Side-chain changes in a nanobody against a RelE/ParE family toxin

The target is a type II toxin-antitoxin system RelE/ParE family toxin.

Target sequence: MATVLLHPDVEKKLENLPNDIEDRIRSKLKEAGKNPDRHLKPLKGRDEYSLRIGKRRAIIYWNDQQDELRVLEIDTRDTVYQ

Starting nanobody, numbered sequentially along its chain: QVQLVESGGALVQPGGSLRLSCAASGFLSSDSPMRWYRQAPGKEREWVAGIASDGILKSYEDSVEGRFTISRDDARNTVYLQMNSLKPEDTAVYYCAARFKVGRYSYYDYWGQGTQVTVSS

The two are predicted to dock like this:
């Protein structure tokens, strides 16, 4: 079980969402912390992972040595693109 | 009625440590997200750290990450802020807050009265 650390920018974005949407995203982030292997997919060509939350994605740095998921970005629309 | 009472603020030297407590009454702190804020003289209140009800989701403002740790003790209905490696810039009144969501787009925040932290040589 990993600690999930939200980047301040992510925290601010979540607080600006409708409360039900915010709650669903936070719940999915907690589930990813409980079982990262089942939820995180590696991103091609990057040292990061993605987490699907419905049609949205979060970009996560997974530090398995310290049992931490760092949520770096979240797309509050449908998808996260570069 | 909902009340939050902060304690543990003190005068400390740079590099020192303090643990702040936020005792909740009138609700279970495990049922609401809890946050710490601080306000330095002449500045706006700023968010410092947050913890979700189950303690898995945490967040920290950039300048305190790695130095401050938020935690909760459900048996005592209390949230803590452990502050290590304190700097003069951390001098502020520290407040805890509980957010109660009342609709899809609205919420009400309950605030404590604050506890003074002063970091000075």
């Amino acid at each position: 079980m990993a600690t999930v650390l939200l980047h301040p920018d992510v925290e601010k974005k979540l607080e600006n969402l409708p409360n039900d949407i915010e709650d669903r995203i936070r719940s999915k982030l907690k589930e990813a912390g409980k079982n990262p292997d089942r939820h995180l997919k590696p991103l091609k060509g990057r040292d990061e992972y993605s987490l699907r939350i419905g049609k949205r994605r979060a970009i996560i740095y997974w530090n398995d040595q310290q049992d931490e998921l760092r949520v770096l970005e979240i797309d509050t629309r449908d998808t996260v693109y570069q | 009625q909902v009340q939050l009472v902060e304690s543990g603020g003190a005068l400390v030297q740079p590099g020192g440590s303090l643990r702040l407590s936020c005792a909740a009454s009138g609700f279970l702190s495990s049922d609401s997200p809890m946050r710490w804020y601080r306000q330095a003289p002449g500045k706006e209140r700023e968010w410092v750290a947050g913890i979700a009800s189950d303690g898995i989701l945490k967040s920290y403002e950039d300048s305190v990450e790695g130095r401050f740790t938020i935690s909760r003790d459900d048996a005592r209905n209390t949230v803590y802020l452990q502050m290590n490696s304190l700097k003069p810039e951390d001098t502020a009144v520290y407040y805890c807050a509980a957010r109660f969501k009342v609709g899809r787009y609205s919420y009400y925040d309950y605030w404590g009265q604050g506890t003074q932290v002063t970091v000075s040589s």

Every structure and effect described here comes from computational prediction, with nothing measured in a lab.

What does D54Y+S106N do to the starting nanobody, the initial baseline?

Prediction: Computed binding drops sharply. In the baseline, D54 in CDR2 forms a salt bridge with target K30, and the backbone of S106 in CDR3 hydrogen-bonds to target N19. The variant cannot be placed reliably on the target. Losing the acid beside K30 may contribute, but neither change is tested alone.

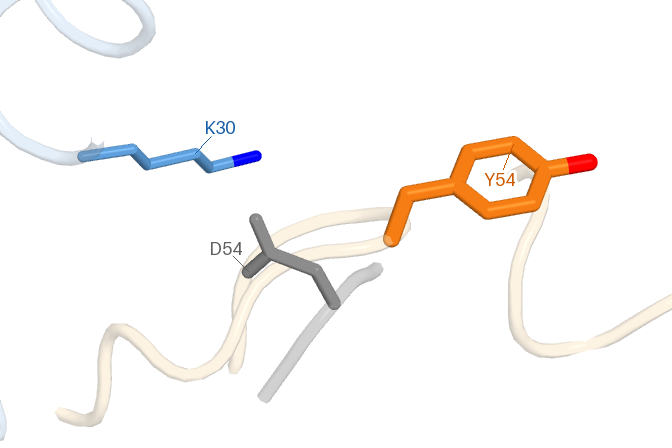
D54Y beside target K30, with the old side chain gray, the new one orange and target residues blue. Each close-up shows one of several predicted models, with close polar atoms joined by dashes; some don't hold up in repeat predictions, and the text doesn't count them.

How does L57D fare?

Prediction: It is predicted to be strongly deleterious. L57 in CDR2 nestles among target V4, R26, L29 and K30, between a strand and a helix. With aspartate, no dependable pose emerges, probably because a short, charged side chain cannot replace leucine's nonpolar packing, even with basic residues nearby.

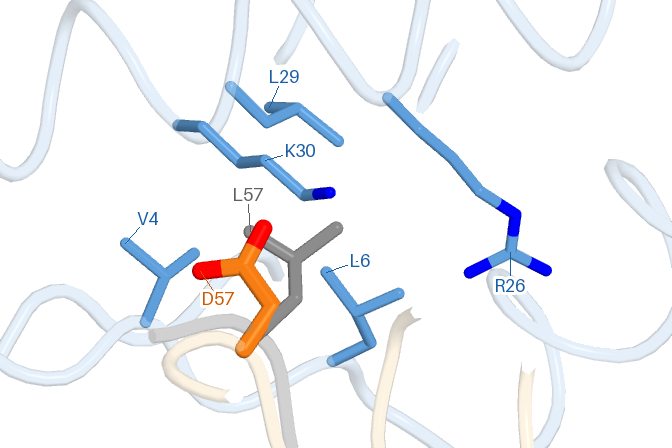
L57D among target V4, L6, R26, L29 and K30.

What is the effect of S53D?

Prediction: The predicted effect is positive. Serine at this CDR2 position only grazes target K30, whereas aspartate forms a salt bridge with it. The added charge pairing likely explains the gain, and this variant becomes the baseline.

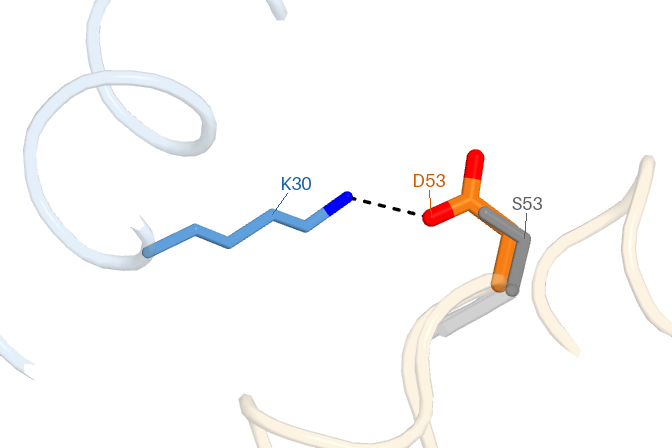
S53D next to target K30.

Where does R35S+L57F rank?

Prediction: It ranks far lower. The baseline's R35 in CDR1 pairs with target E15, and its L57 sits between the target's strand and helix. Serine gives up the charge and phenylalanine may be too bulky, so either could explain why the modelled complex becomes uncertain.

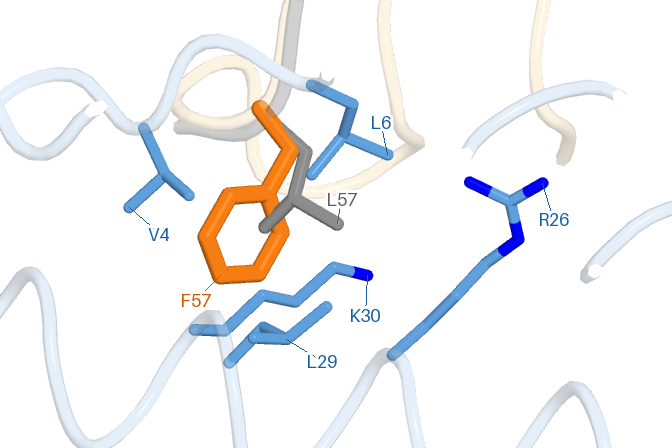
L57F among target V4, L6, R26, L29 and K30.

What happens with I56T+Y107K?

Prediction: Computed binding goes up, and both changes enter the baseline. In CDR2, T56 keeps the backbone hydrogen bond to target V4 but loses isoleucine's packing against M1, V4 and K34. In CDR3, Y107 has no consistent contact, whereas K107 lies against target E15, hydrogen-bonds to N19 and the L17 backbone, and forms a salt bridge with E22. Binder R35 also gains a bridge to target E11. Lysine's fit to this acidic patch is the likelier cause, though it is not isolated.

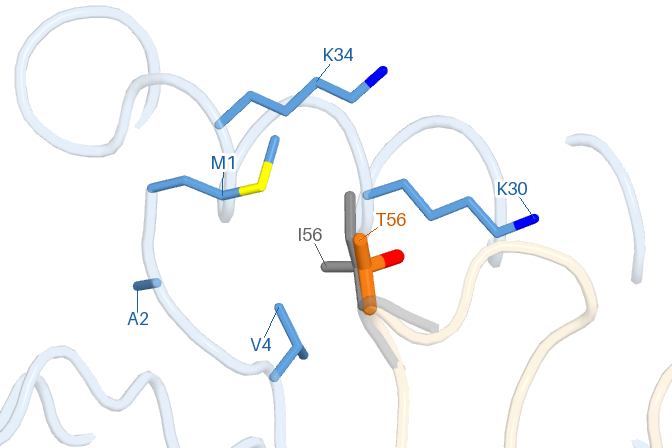
I56T with target M1, A2, V4, K30 and K34.

How does A52S+R99Y+S106G compare with the baseline?

Prediction: It ranks higher, and all three changes are carried forward. Position 52 in CDR2 still brushes target K30. In CDR3, Y99 skims target E22 as well as E15, and G106 retains the backbone hydrogen bond to target N19. Elsewhere, binder T56 and L57 gain packing against target K30 and L6, respectively, while binder R35 loses both its bridge to target E11 and its proximity to the like-charged R26. These shifts offer no clear explanation.

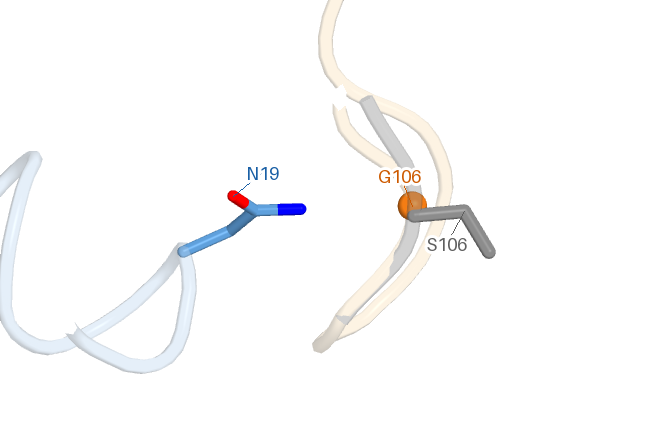
S106G beside target N19.

What follows from D54Y+K58W?

Prediction: The predicted effect is strongly negative. Baseline D54 rests against target K30 and now pairs with K34. K58 in CDR2 touches target T3 and shares backbone hydrogen bonds with V4 and L6, like a neighboring strand. The variant has no trustworthy pose, perhaps because the acid is gone or tryptophan disturbs the strand pairing.

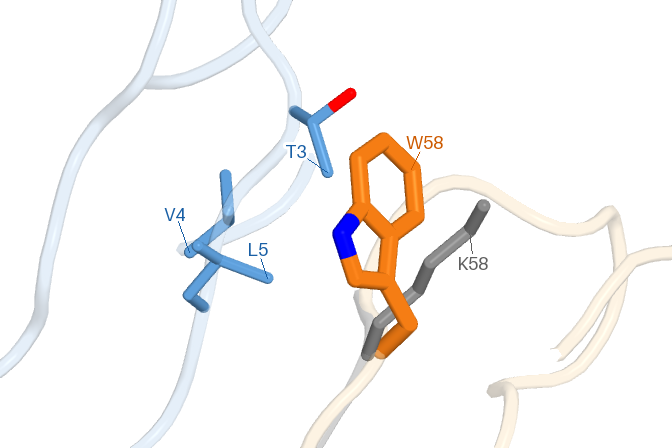
K58W alongside target T3, V4 and L5.

What does D54M+Y99R do?

Prediction: Computed binding goes down. M54 loses the bridge to target K34 and scarcely reaches K30, while R99 only grazes target E15. Binder S59 gains a hydrogen bond to target E11, but binder D53 and K107 lose their bridges to target K30 and E22. Reduced charge pairing is a plausible cause, with each change's share unknown.

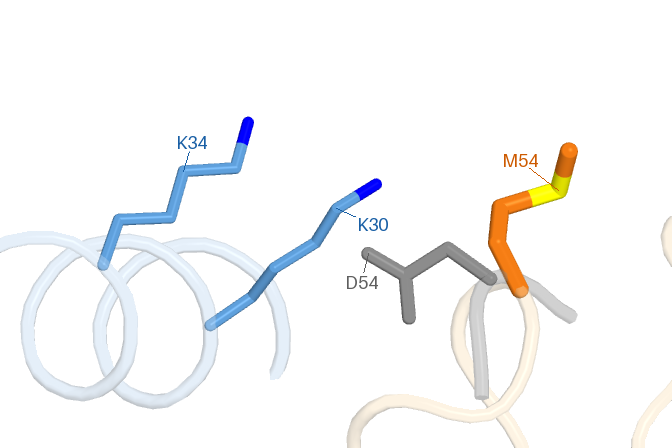
D54M near target K30 and K34.

How does T56S fare?

Prediction: It is predicted to be neutral, and the baseline keeps T56. Serine gives up the packing against target K30 but preserves the backbone hydrogen bond to V4, suggesting that threonine's extra methyl group adds little.

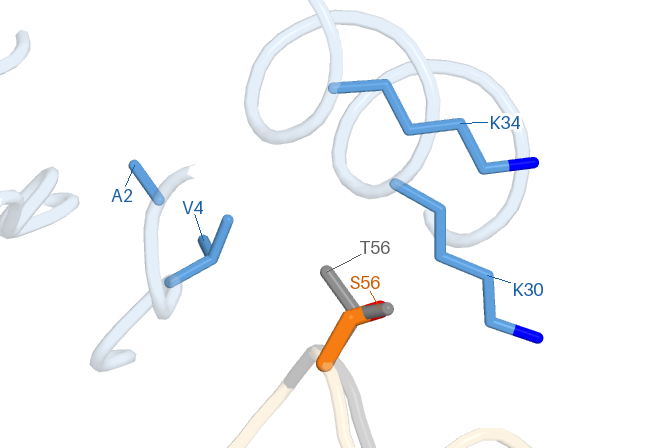
T56S with target A2, V4, K30 and K34.

What is the effect of D53R+D54I?

Prediction: Computed binding falls steeply. These changes remove the acids that pair with target K30 and K34, and no reliable arrangement is found. Arginine may add repulsion by bringing a positive charge toward those lysines.

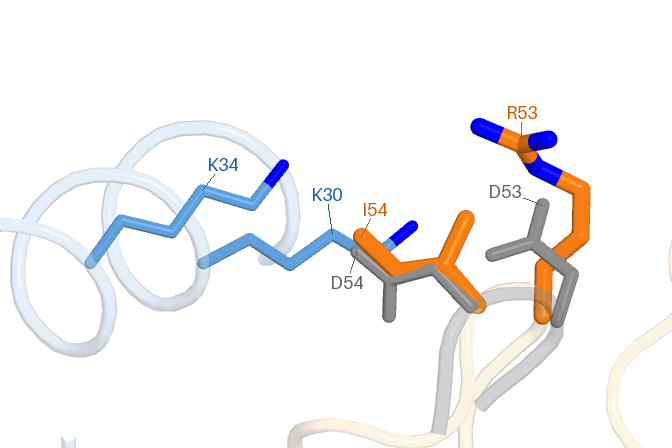
D53R+D54I beside target K30 and K34.

Where does R35Y+S59E+Y105D rank?

Prediction: It ranks far below the baseline. Before the changes, R35 pairs with target E15, S59 in CDR2 lies against target L6 and E11, and Y105 in CDR3 rests on target P18. The variant's placement is uncertain. A lost salt bridge, an acid facing E11 and lost aromatic packing are all possible causes.

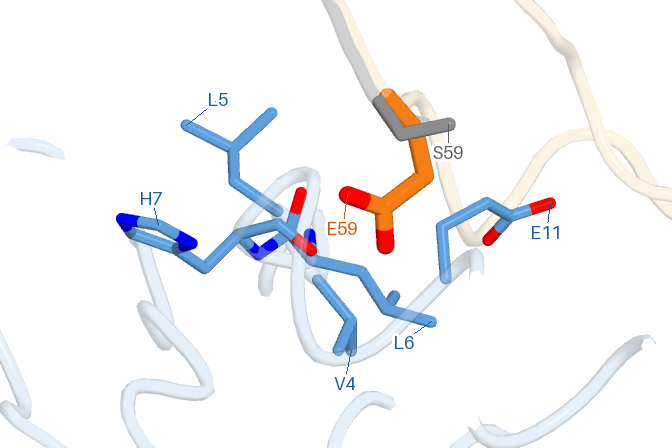
S59E with target V4, L5, L6, H7 and E11.

What happens with D54L+L57I+S59Y?

Prediction: The combination is predicted to be highly deleterious. Leucine cannot keep D54's bridge to target K34. Isoleucine branches closer to the backbone than L57 and may fit its hollow poorly, while tyrosine may crowd target L6 and E11. With no credible pose, these remain conjectures.

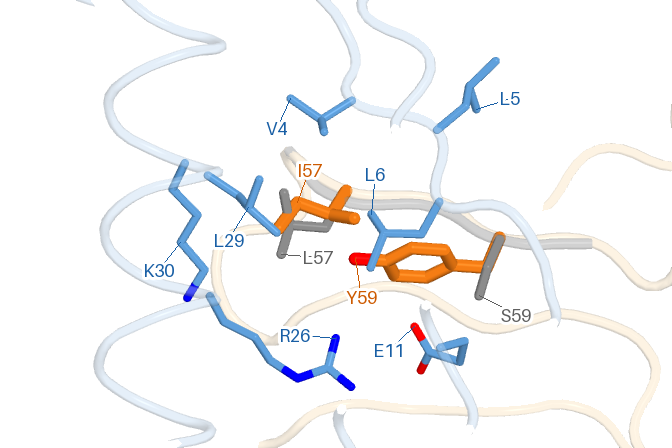
L57I+S59Y among target V4, L5, L6, E11, R26, L29 and K30.

How does T56W+K101S+K107A compare?

Prediction: It ranks much lower. In the baseline's CDR3, K101 pairs with target E22 and D23, and K107 also reaches E22. Stripping both charges plausibly explains the unsettled complex, although tryptophan might also crowd target K30.

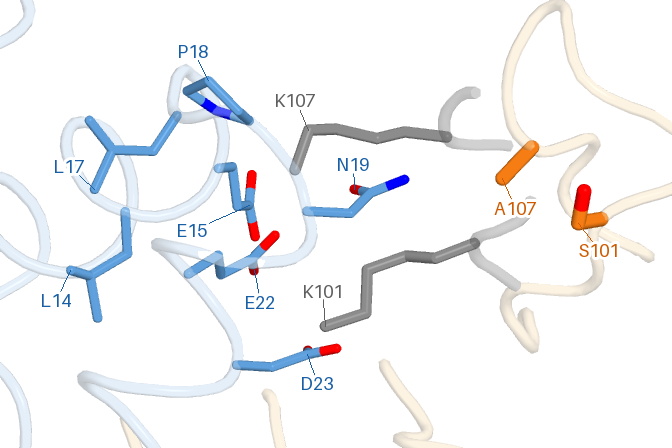
K101S+K107A with target L14, E15, L17, P18, N19, E22 and D23.

What follows from K58I+K107G?

Prediction: The predicted effect is large and negative. Glycine has no side chain to replace K107's bonds to target L17, N19 and E22. Isoleucine could in principle retain the backbone pairing with target V4 and L6, but the variant lacks a dependable pose, so either change may contribute.

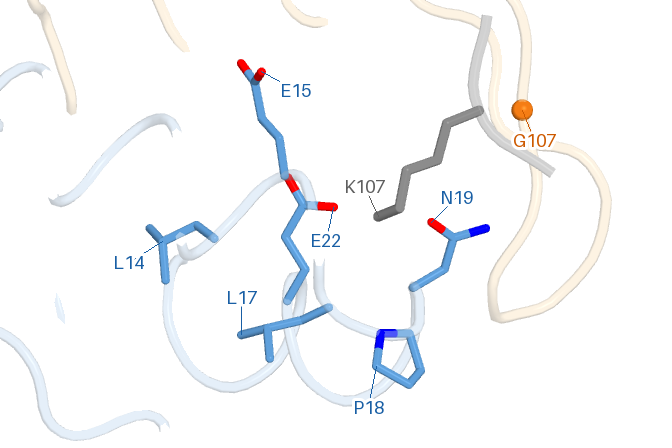
K107G with target L14, E15, L17, P18, N19 and E22.

What does S29F+K107H do?

Prediction: Computed binding goes down greatly. Position 29 in CDR1 makes no lasting contact before or after. H107 touches target N19 and E22 and hydrogen-bonds to D23, but lacks lysine's salt bridge. The nanobody shifts, losing its K101 bridge to target E22 and some CDR2 packing. Histidine, shorter and mostly uncharged, seems a poor substitute here.

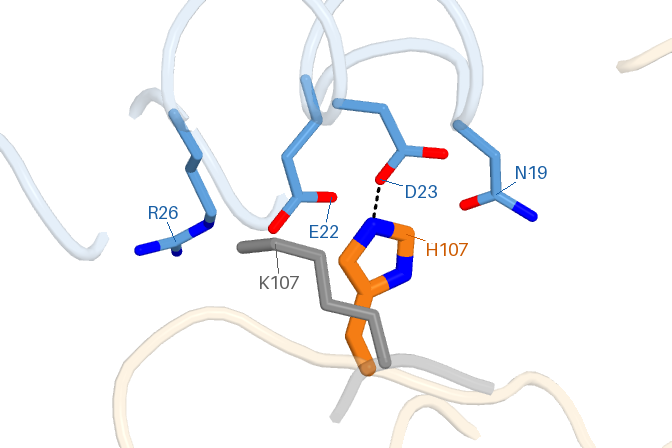
K107H near target N19, E22, D23 and R26.

How does S29F+T56I fare?

Prediction: The pair is predicted to be beneficial and joins the baseline. F29 still has no consistent contact. I56 keeps the backbone bond to target V4 and packs against M1, V4 and K34 as well as K30, while binder D54 regains its bridge to target K30. Broader nonpolar contact probably helps, hinting that the earlier I56T+Y107K gain came from lysine, though a role for F29 cannot be excluded.

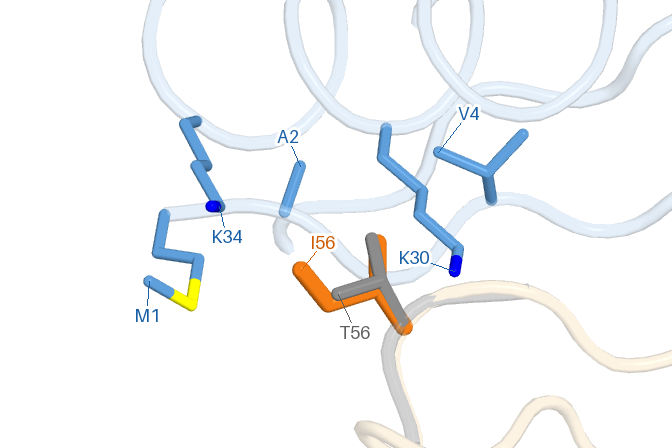
T56I with target M1, A2, V4, K30 and K34.

What is the effect of S59N+K107E?

Prediction: The predicted effect is strongly negative. Glutamate reverses K107's charge beside target E15 and E22, likely turning attraction into repulsion. Asparagine also adds bulk beside target L6 and E11, and no reliable pose emerges to show which matters.

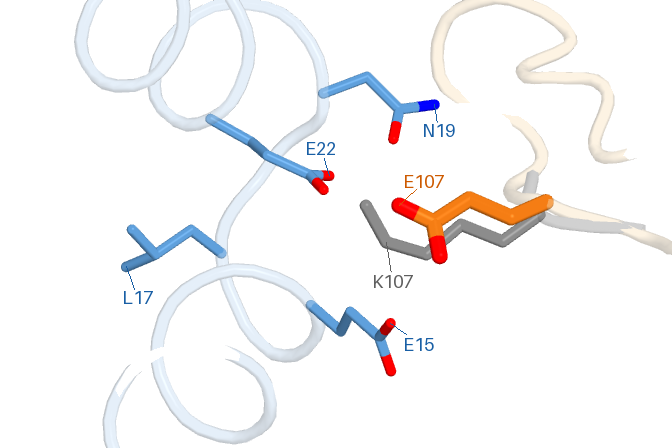
K107E facing target E15, L17, N19 and E22.

The best design overall carries S29F+A52S+S53D+R99Y+S106G+Y107K, with position 56 back to isoleucine. It ranks far higher than the start, and its interface is predicted with confidence.

Final sequence: QVQLVESGGALVQPGGSLRLSCAASGFLFSDSPMRWYRQAPGKEREWVAGISDDGILKSYEDSVEGRFTISRDDARNTVYLQMNSLKPEDTAVYYCAAYFKVGRYGKYDYWGQGTQVTVSS

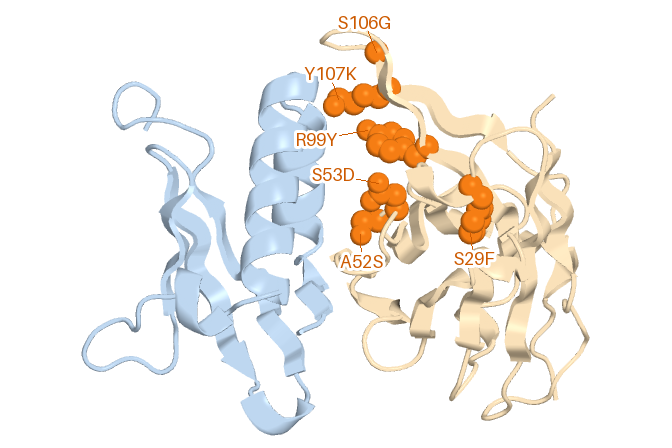
The final complex, with the target pale blue, the binder pale orange and side chains that differ from the start as orange spheres.

Against this target, the predictions favor a CDR2 with acids at 53 and 54 facing target K30 and K34, leucine at 57 between strand and helix, and backbone pairing from 56 and 58 to target V4 and L6. Position 56 accepts small polar residues, though isoleucine packs more extensively.

Toward the target's acidic patch, they favor long, positive side chains: binder R35 for target E15, K101 for target E22 and D23, and K107 for target E22 and its polar neighbors. The CDR3 backbone holds target N19, while binder R104 pairs with target D20 and binder Y105 covers target P18.

The predictions disfavor aspartate at binder position 57. They also disfavor every variant that replaces binder R35, D54, K58, S59, K101, Y105 or K107, although those verdicts rest on combined changes and do not establish each position's individual importance.